Q: What are the target and the starting binder?

A: The target is a DUF3077 domain-containing protein from Pseudomonas, possibly one domain of it: MEITMKKMVPDPPTDLNSPRYTFPPHLPREQALLYAAKLMESLTKASDKYLNAKTDEAATSALDELARPTDLLAAVLIHLQNLERAR

The binder is an antibody Fv: VH: EVQLVESGAEVKKPGSSVKVSCMASGGSLDYYFVSWVRQAPGQGLEWMGGILPILEYTNYAQKFQGRVTITADASTSTVYMELSSLRSEDTAVYYCARDSERYSSSSGSGGMDVWGQGTTVTVSS VL: QSALTQPASLSGSPGQSITISCSGSSSNGIGDYDVSWYQQHPGKAPKLIIYDDSKRPSGVSDRLSGSKSGTTASLTISGLQAEDEADYYCSSLTSSYKAVFGGGTKLTVL

Structure prediction before any mutation:
């Protein structure tokens, strides 16, 4: 018996740089920079967990841990960009 | 699925403080804005403030600024709300709520889709 | 400190449609910020029923719909049923990025 399957490739996201979270406009630049540093540390730790994973489950879990810190970091970077444009 | 379990009911005297805990099971709170919302008997919902635990970023309603402190402990997946200088009008059910994962939102407005069971705090002399 | 304005109570008969309004101002963010709606049955925690002005979370009936025009948001419940009897709250942001709730609407099904 021959089974023919057609696979649909999903369209890519239309705006990968649109963060799911938005910081208030009055968040000071220095505070936003500290937040970015904390989020980069979280991403580094998740990357290290991935590189040191001993099982496929551990590797998948480490990759899943990247999603929210990435989204929050994008929000902080957009906030910093908006502050620079307002100068 | 993520569940939020709050600490038990409290009876307090005027002038004292109360600290309510909100513990997550089935997931972490670190990267999600967690709000505290109270409801006095027969009254509506009132947002008090919240925290984004990984950043320790807090946002308080103006009405409670100076009386409310919201903190987080990542090691236990727990958020705390402390309300000081209690008065009889602080008698209410206090809810914690986590913001939804599924869409963009501003600080606590995008949709609180996971709620604790509520903690009754009674302030009486 | 700013509140969103909702009618205190509304009633309807089974099978009817009912619309609950939520009116803000320039300081009470509805025109500029997303609106969410919550349903609360007696003794229960609130339940999110509408987010992002008009979207339904998984498991929420398509009889419930949200819309927004100017600084007024609306929740419409079609085919009214006894289980729809509850308190309903709208929520949005102020311009200071603080969450606010409307005063709530008690919906009675007669």
């Amino acid at each position: 018996m021959e089974i023919t399957m057609k696979k649909m490739v999903p369209d890519p996201p239309t705006d990968l740089n649109s963060p799911r979270y938005t910081f208030p406009p009055h968040l000071p630049r220095e505070q936003a920079l500290l937040y970015a540093a904390k989020l980069m540390e979280s991403l580094t730790k998740a990357s290290d967990k991935y590189l040191n994973a001993k099982t496929d489950e551990a590797a998948t879990s480490a990759l899943d841990e990247l999603a929210r810190p990435t989204d929050l970091l994008a929000a902080v970077l957009i906030h910093l960009q908006n502050l620079e444009r307002a100068r | 699925e993520v569940q939020l379990v709050e600490s038990g009911a409290e009876v307090k005297k005027p002038g004292s403080s109360v600290k309510v805990s909100c513990m997550a099971s089935g997931g972490s709170l670190d990267y999600y804005f967690v709000s505290w919302v109270r409801q006095a008997p027969g009254q509506g919902l009132e947002w008090m403030g919240g925290i984004l635990p990984i950043l320790e970023y807090t946002n308080y309603a103006q009405k409670f600024q100076g009386r409310v402190t919201i903190t987080a402990d990542a090691s236990t997946s727990t958020v705390y709300m402390e309300l000081s200088s209690l008065r009889s009008e602080d008698t209410a059910v206090y809810y914690c709520a986590r913001d939804s994962e599924r869409y963009s939102s501003s600080s606590g407005s995008g949709g609180m889709d996971v709620w604790g069971q509520g903690t009754t705090v009674t302030v009486s002399s | 400190q700013s509140a969103l304005t909702q009618p205190a109570s509304l009633s309807g008969s089974p099978g009817q449609s009912i619309t609950i309004s939520c009116s803000g101002s320039s300081s009470n963010g509805i025109g500029d910020y997303d609106v969410s709606w919550y349903q609360q049955h007696p003794g229960k925690a609130p339940k999110l029923i509408i987010y992002d002005d008009s979207k339904r979370p998984s498991g929420v009936s398509d009889r419930l719909s949200g819309s927004k025009s100017g600084t007024t948001a609306s929740l419409t419940i079609s085919g009214l049923q006894a289980e729809d009897e509850a308190d309903y709250y709208c929520s949005s942001l102020t311009s200071s990025y603080k969450a606010v709730f409307g005063g709530g609407t008690k919906l009675t099904v007669l």

HC and LC mark the binder's heavy and light chains, each numbered sequentially, and residues without a chain label are the target's. All structures and outcomes here are computed predictions of the interface, not measurements.

Q: Where does the antibody sit?

A: The site combines a loop, P19 to L27, with helical residues Y35, K38, L39, S42, R68, P69 and L72. At the start, HC Y31 and HC Y32 lie near R68, while HC L52, HC L55 and HC Y57 cover largely hydrophobic surface across the loop and helices. HC R102 makes a backbone hydrogen bond to R20, and LC Y97 rests along T22, P24 and P25.

Q: What does HC Y57N do in CDR-H2?

A: Predicted affinity is lower. The tyrosine lies against P24 and Y35. Asparagine stays on Y35 and hydrogen-bonds to it, but leaves P24, and the pose shifts. The new bond apparently cannot replace a broad ring against proline.

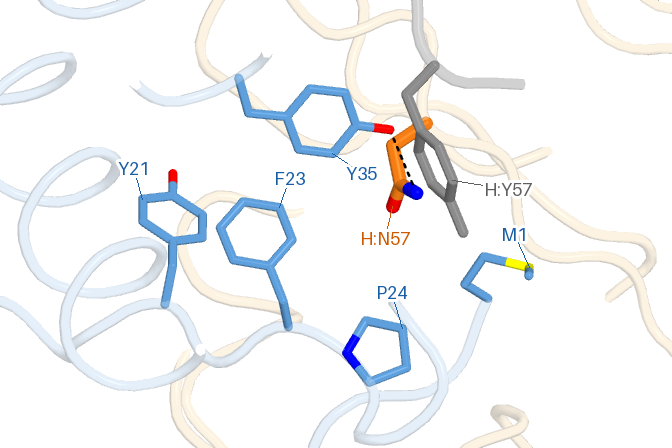
HC Y57N near F23, P24 and Y35, with the old side chain in gray, the new one in orange and target residues in blue. The close-ups each come from a single predicted structure, whose polar contacts are dashed; the discussion ignores those that don't recur across predictions.

Q: And LC Y97F, in CDR-L3?

A: Predicted affinity is about the same. Phenylalanine keeps P24 and P25 while giving up T22, which suggests that the ring against the prolines matters more than the hydroxyl. The working design keeps tyrosine.

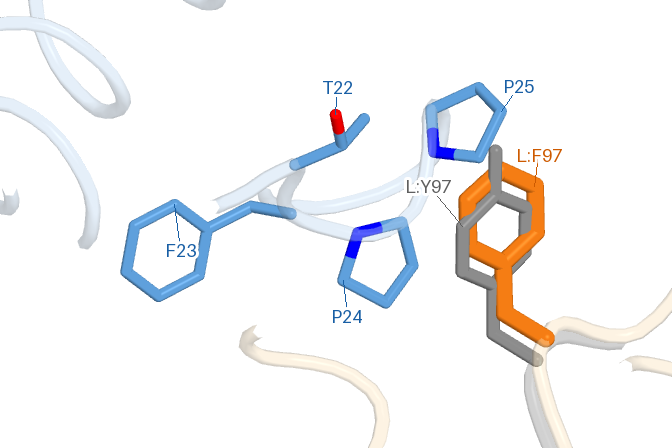
LC Y97F beside T22, F23, P24 and P25.

Q: How does HC S105T fare in CDR-H3?

A: It comes out level in the prediction and is not kept. Serine and threonine both only graze R20 and Y21, so the added methyl seems to find little to do.

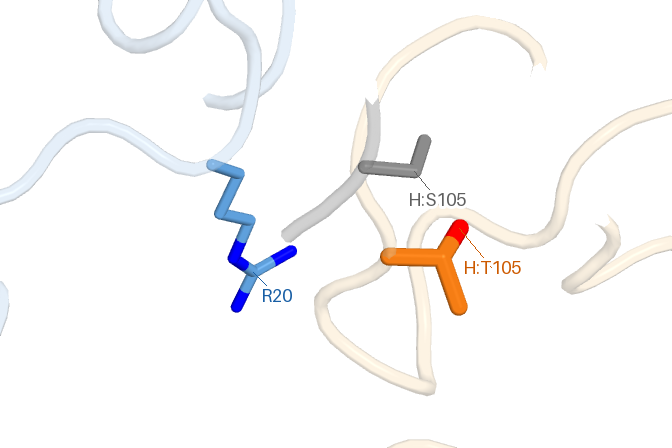
HC S105T near R20.

Q: What about HC L55M, in CDR-H2?

A: This variant is far inferior by the score. Leucine nestles among F23, Y35, K38 and L39, whereas with methionine the complex cannot be placed reliably. The patch may suit a compact, branched side chain better than a long, flexible one, but there are no trustworthy new contacts to confirm that.

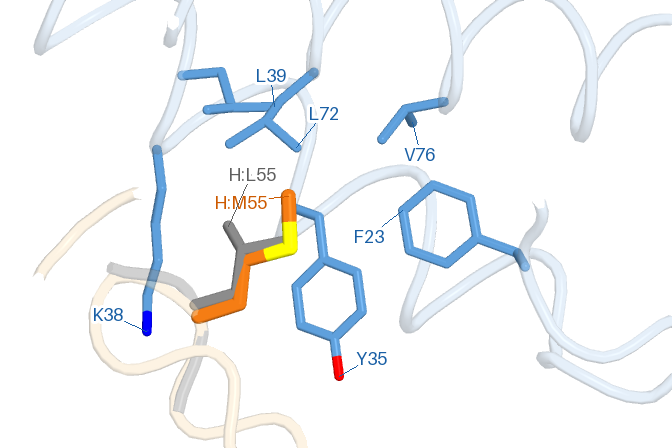
HC L55M among F23, Y35, K38, L39 and L72.

Q: What happens with HC Y31N, in CDR-H1?

A: Predicted affinity decreases. Tyrosine hydrogen-bonds to S42 and fits against S42, R68, P69 and L72. Asparagine retains the backbone hydrogen bond to R68 and the contact with P69, but seems too short to span the rest. The pose moves and HC I54 meets L39, without making up the loss.

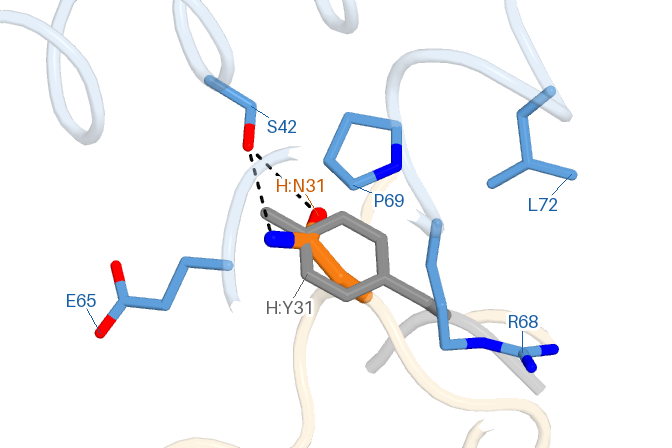
HC Y31N with S42, R68, P69 and L72.

Q: And its neighbor, HC Y32P?

A: It comes out behind in the prediction. The tyrosine leans on R68, while proline has no lasting contact with the target. In the shifted pose HC E101 reaches R68, but HC Y31 loses L72. Both the missing ring and proline's constraint on the backbone could contribute.

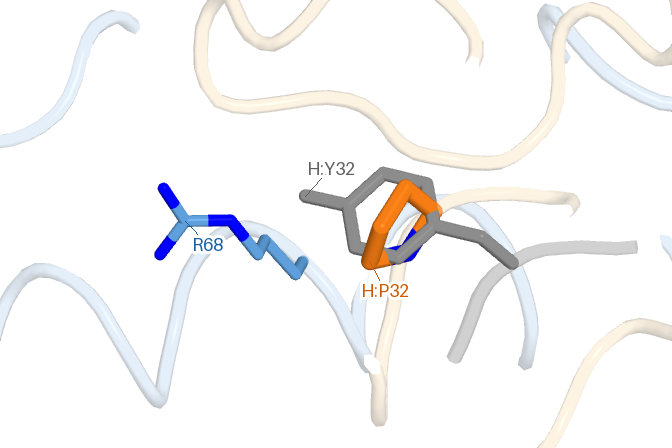
HC Y32P beside R68.

Q: What does HC I54F do in CDR-H2?

A: Predicted affinity increases, and the swap joins the working design. Isoleucine only skims K38, L39, S42 and L72. Phenylalanine settles against K38, L39 and S42 and makes a backbone hydrogen bond to K38. The larger ring probably fills space along the helix, meeting leucine and the hydrocarbon stem of lysine. Elsewhere HC L55 gives up K38, and HC F33 comes into contact with Y21.

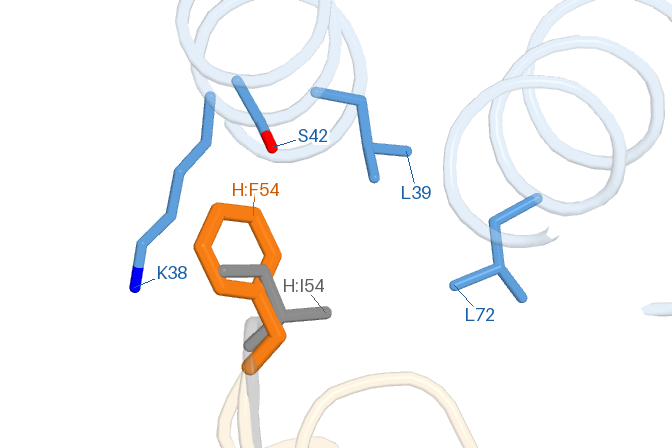
HC I54F with K38, L39, S42 and L72.

Q: How does HC F33S, in CDR-H1, compare with that?

A: It is inferior by the score. Serine hardly reaches Y21, where phenylalanine offers an aromatic partner, and that loss is the likely cost. The pose shifts and HC Y31 picks up L39, but this does not compensate.

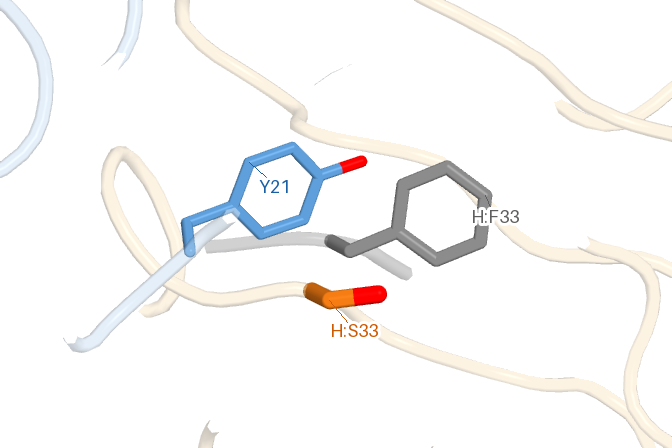
HC F33S near Y21.

Q: And HC F33Y?

A: Predicted affinity is far lower. Tyrosine also slips to a glancing contact with Y21, so a ring alone is not enough. Its hydroxyl may be hard to accommodate, though the contacts do not explain why it fares so much worse than serine.

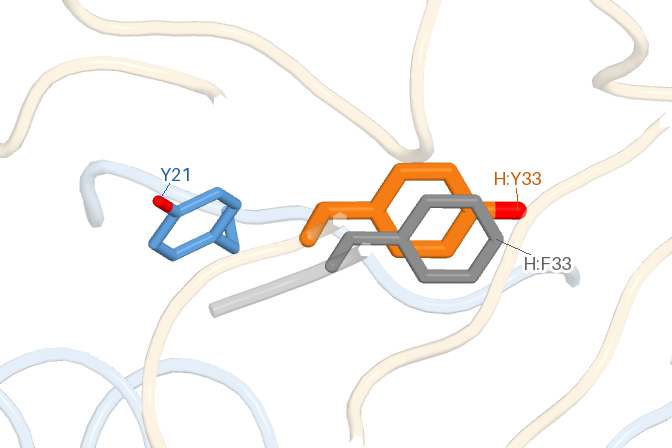
HC F33Y near Y21.

Q: What comes of HC S106M, in CDR-H3?

A: The variant comes out ahead in the prediction and becomes the working design. Serine merely brushes T22, whereas methionine lies against Y21 and F23, where a flexible, nonpolar side chain can plausibly mold itself to the rings.

The pose changes too. HC Y31 moves its backbone hydrogen bond from R68 to Y21, and HC S104 gains contact with Y21 as HC F33 loses it. The benefit may come from this whole rearrangement as well as from methionine's own contacts.

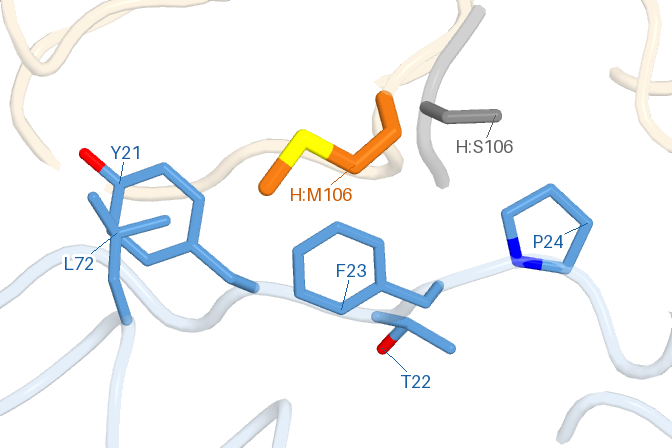
HC S106M with Y21, T22, F23 and P24, the old binder laid onto the new pose.

Q: What about LC K55R, in CDR-L2?

A: Predicted affinity is essentially unchanged, so lysine stays. Neither side chain holds a steady contact with the target. The backbone hydrogen bond from HC Y31 to Y21 disappears, with no evident cost.

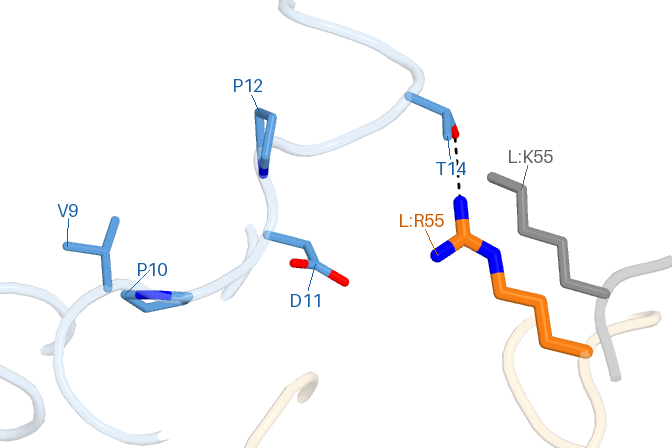
LC K55R with the target stretch V9 to P12 and T14.

Q: How do HC Y32L/S104L do together?

A: The pair comes out behind in the prediction. In CDR-H1, leucine nearly loses the contact that tyrosine has with R68. In CDR-H3, HC S104 makes backbone-to-backbone hydrogen bonds with R20 and T22, and its replacement drops them while touching Y21, R68 and D71. The pose shifts and HC L55 gains L72. Either swap could be responsible, since the two arrive together.

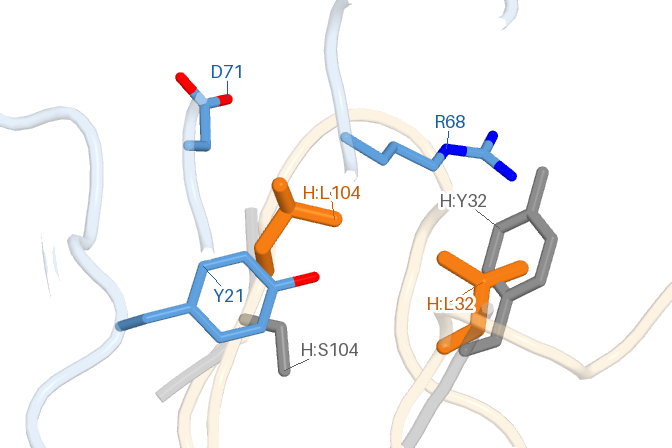
HC Y32L/S104L with Y21, R68 and D71, the old binder laid onto the new pose.

Q: And HC S104A alone?

A: Predicted affinity decreases. Alanine still touches Y21, but the backbone pairing with R20 and T22 is gone. The pose shifts, and the backbone hydrogen bond of HC Y31 returns from Y21 to R68. Since alanine and leucine both have the backbone groups needed yet neither variant keeps the pairing, serine's hydroxyl may help hold CDR-H3 in the shape that allows it.

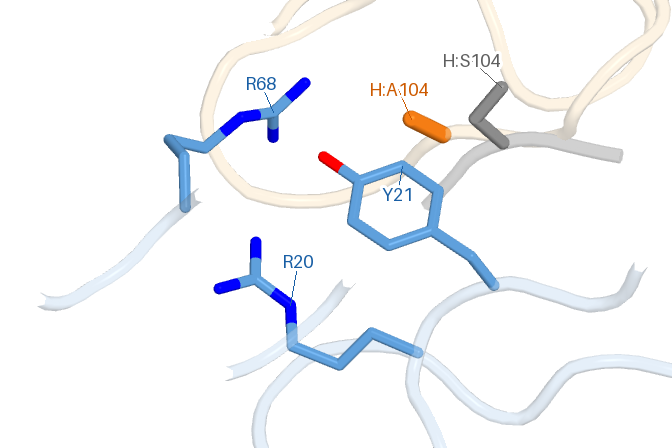
HC S104A with R20, Y21 and R68.

Q: What is the result of HC F54M/L55N?

A: Predicted affinity is much lower. In the working design, HC F54 covers K38, L39 and S42, and HC L55 covers F23, Y35 and L39. The variant yields no dependable pose. Losing the ring and putting a polar amide on hydrophobic surface could both hurt. Their shares cannot be separated, although the earlier HC L55M also points to a sensitive position.

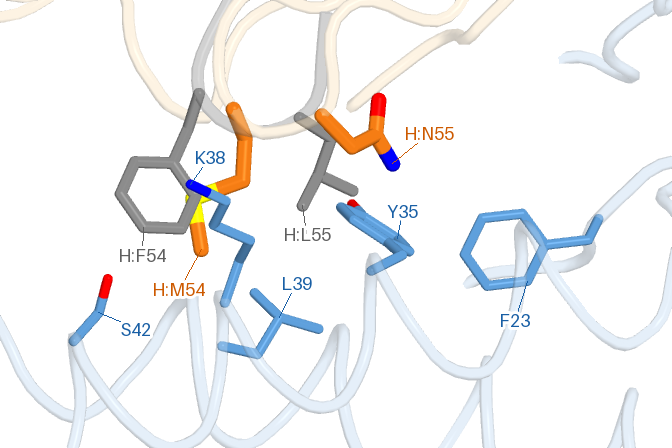
HC F54M/L55N with F23, Y35, K38, L39 and S42.

Q: What does LC D32P do in CDR-L1?

A: The prediction shows no real difference, and the swap is not carried forward. Neither aspartate nor proline engages the target consistently, which probably explains why removing a charge and stiffening the loop matter so little.

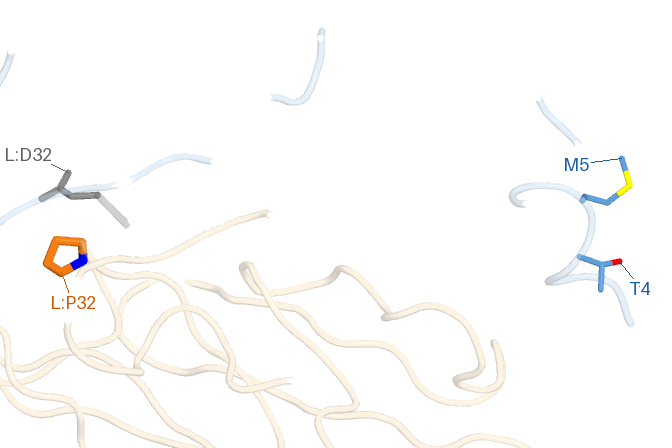
LC D32P with T4 and M5.

Q: And HC L52F/LC Y97W?

A: This variant is superior by the score, and both swaps enter the working design. In CDR-H2, phenylalanine keeps leucine's partners, Y21 and L72, now with an aromatic face. In CDR-L3, tyrosine touches just P24 and P25 at this stage, while tryptophan stretches along T22, F23, P24 and P25.

Around them, HC Y103 comes against T22 and hydrogen-bonds to it, HC L55 trades L39 for L72, and HC Y57 loses a contact with F23. Fuller coverage of the target loop is a reasonable explanation, but neither swap can be credited alone.

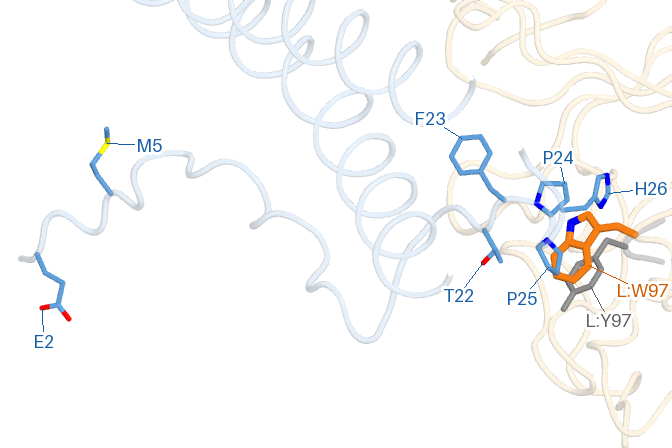
LC Y97W beside T22, F23, P24, P25 and H26.

Q: What happens with HC Y31V?

A: It comes out far behind in the prediction. Tyrosine hydrogen-bonds to S42, bonds through its backbone to Y21, and rests on R68, P69 and L72. Valine is left with R68 alone, touching it and making a backbone hydrogen bond. The losses spread: HC Y32 loses a hydrogen bond to R68, HC F52 leaves Y21, and HC L55 leaves L72. As with asparagine, a short side chain seems unable to bridge the helices.

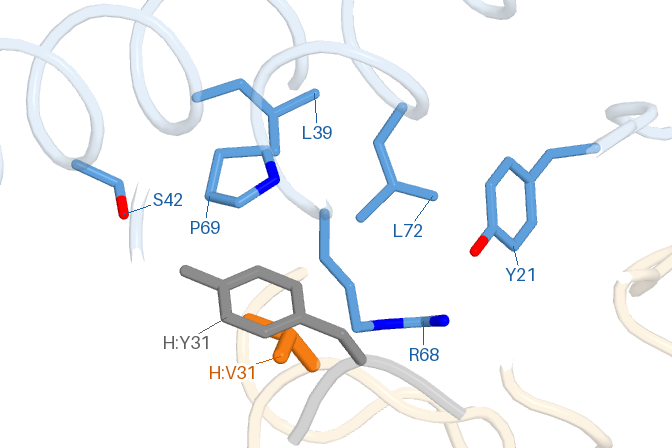
HC Y31V with Y21, S42, R68, P69 and L72.

Q: Which design is best overall?

A: The one carrying HC L52F/I54F/S106M and LC Y97W. Its predicted affinity is far higher than the starting design's, and its interface is modelled with confidence. Its sequence is: VH: EVQLVESGAEVKKPGSSVKVSCMASGGSLDYYFVSWVRQAPGQGLEWMGGIFPFLEYTNYAQKFQGRVTITADASTSTVYMELSSLRSEDTAVYYCARDSERYSSMSGSGGMDVWGQGTTVTVSS VL: QSALTQPASLSGSPGQSITISCSGSSSNGIGDYDVSWYQQHPGKAPKLIIYDDSKRPSGVSDRLSGSKSGTTASLTISGLQAEDEADYYCSSLTSSWKAVFGGGTKLTVL

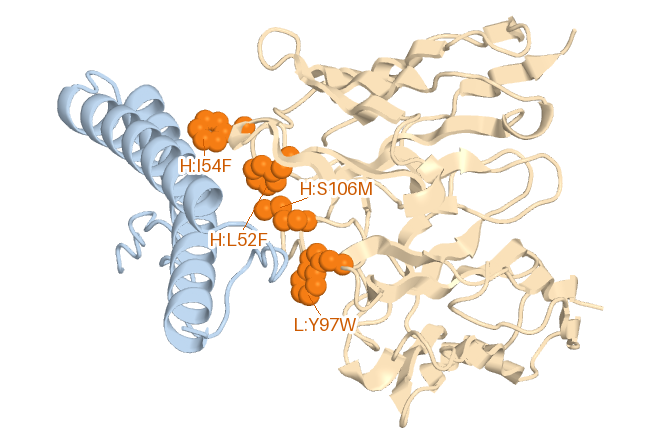
The whole final complex, with the target in pale blue, the binder in pale orange and the side chains that differ from the start as orange spheres.

Q: What does this target want from a binder?

A: The predictions favor broad, mostly nonpolar coverage with a few well-placed polar bonds. On the helices, they favor tyrosine at HC 31 to span S42, R68, P69 and L72, phenylalanine at HC 54 against K38, L39 and S42, and leucine at HC 55 among F23, Y35 and L72. R68 is met by HC Y32 and by a salt bridge from HC E101.

Along the target loop, they favor methionine at HC 106 against Y21, F23 and P24, tyrosine at HC 57 on P24, and serine at HC 104 for backbone pairing with R20 and T22, with HC Y103 alongside. HC F52 and LC W97 are favored as a pair.

The predictions argue against shrinking the aromatics at HC 31, 32 and 57, against serine or tyrosine in place of HC F33, and against replacing HC L55 or HC S104, even with a similar side chain such as methionine or alanine, respectively. The swaps at HC 105, LC 32 and LC 55, which have little or no contact with the target, offer no predicted gain.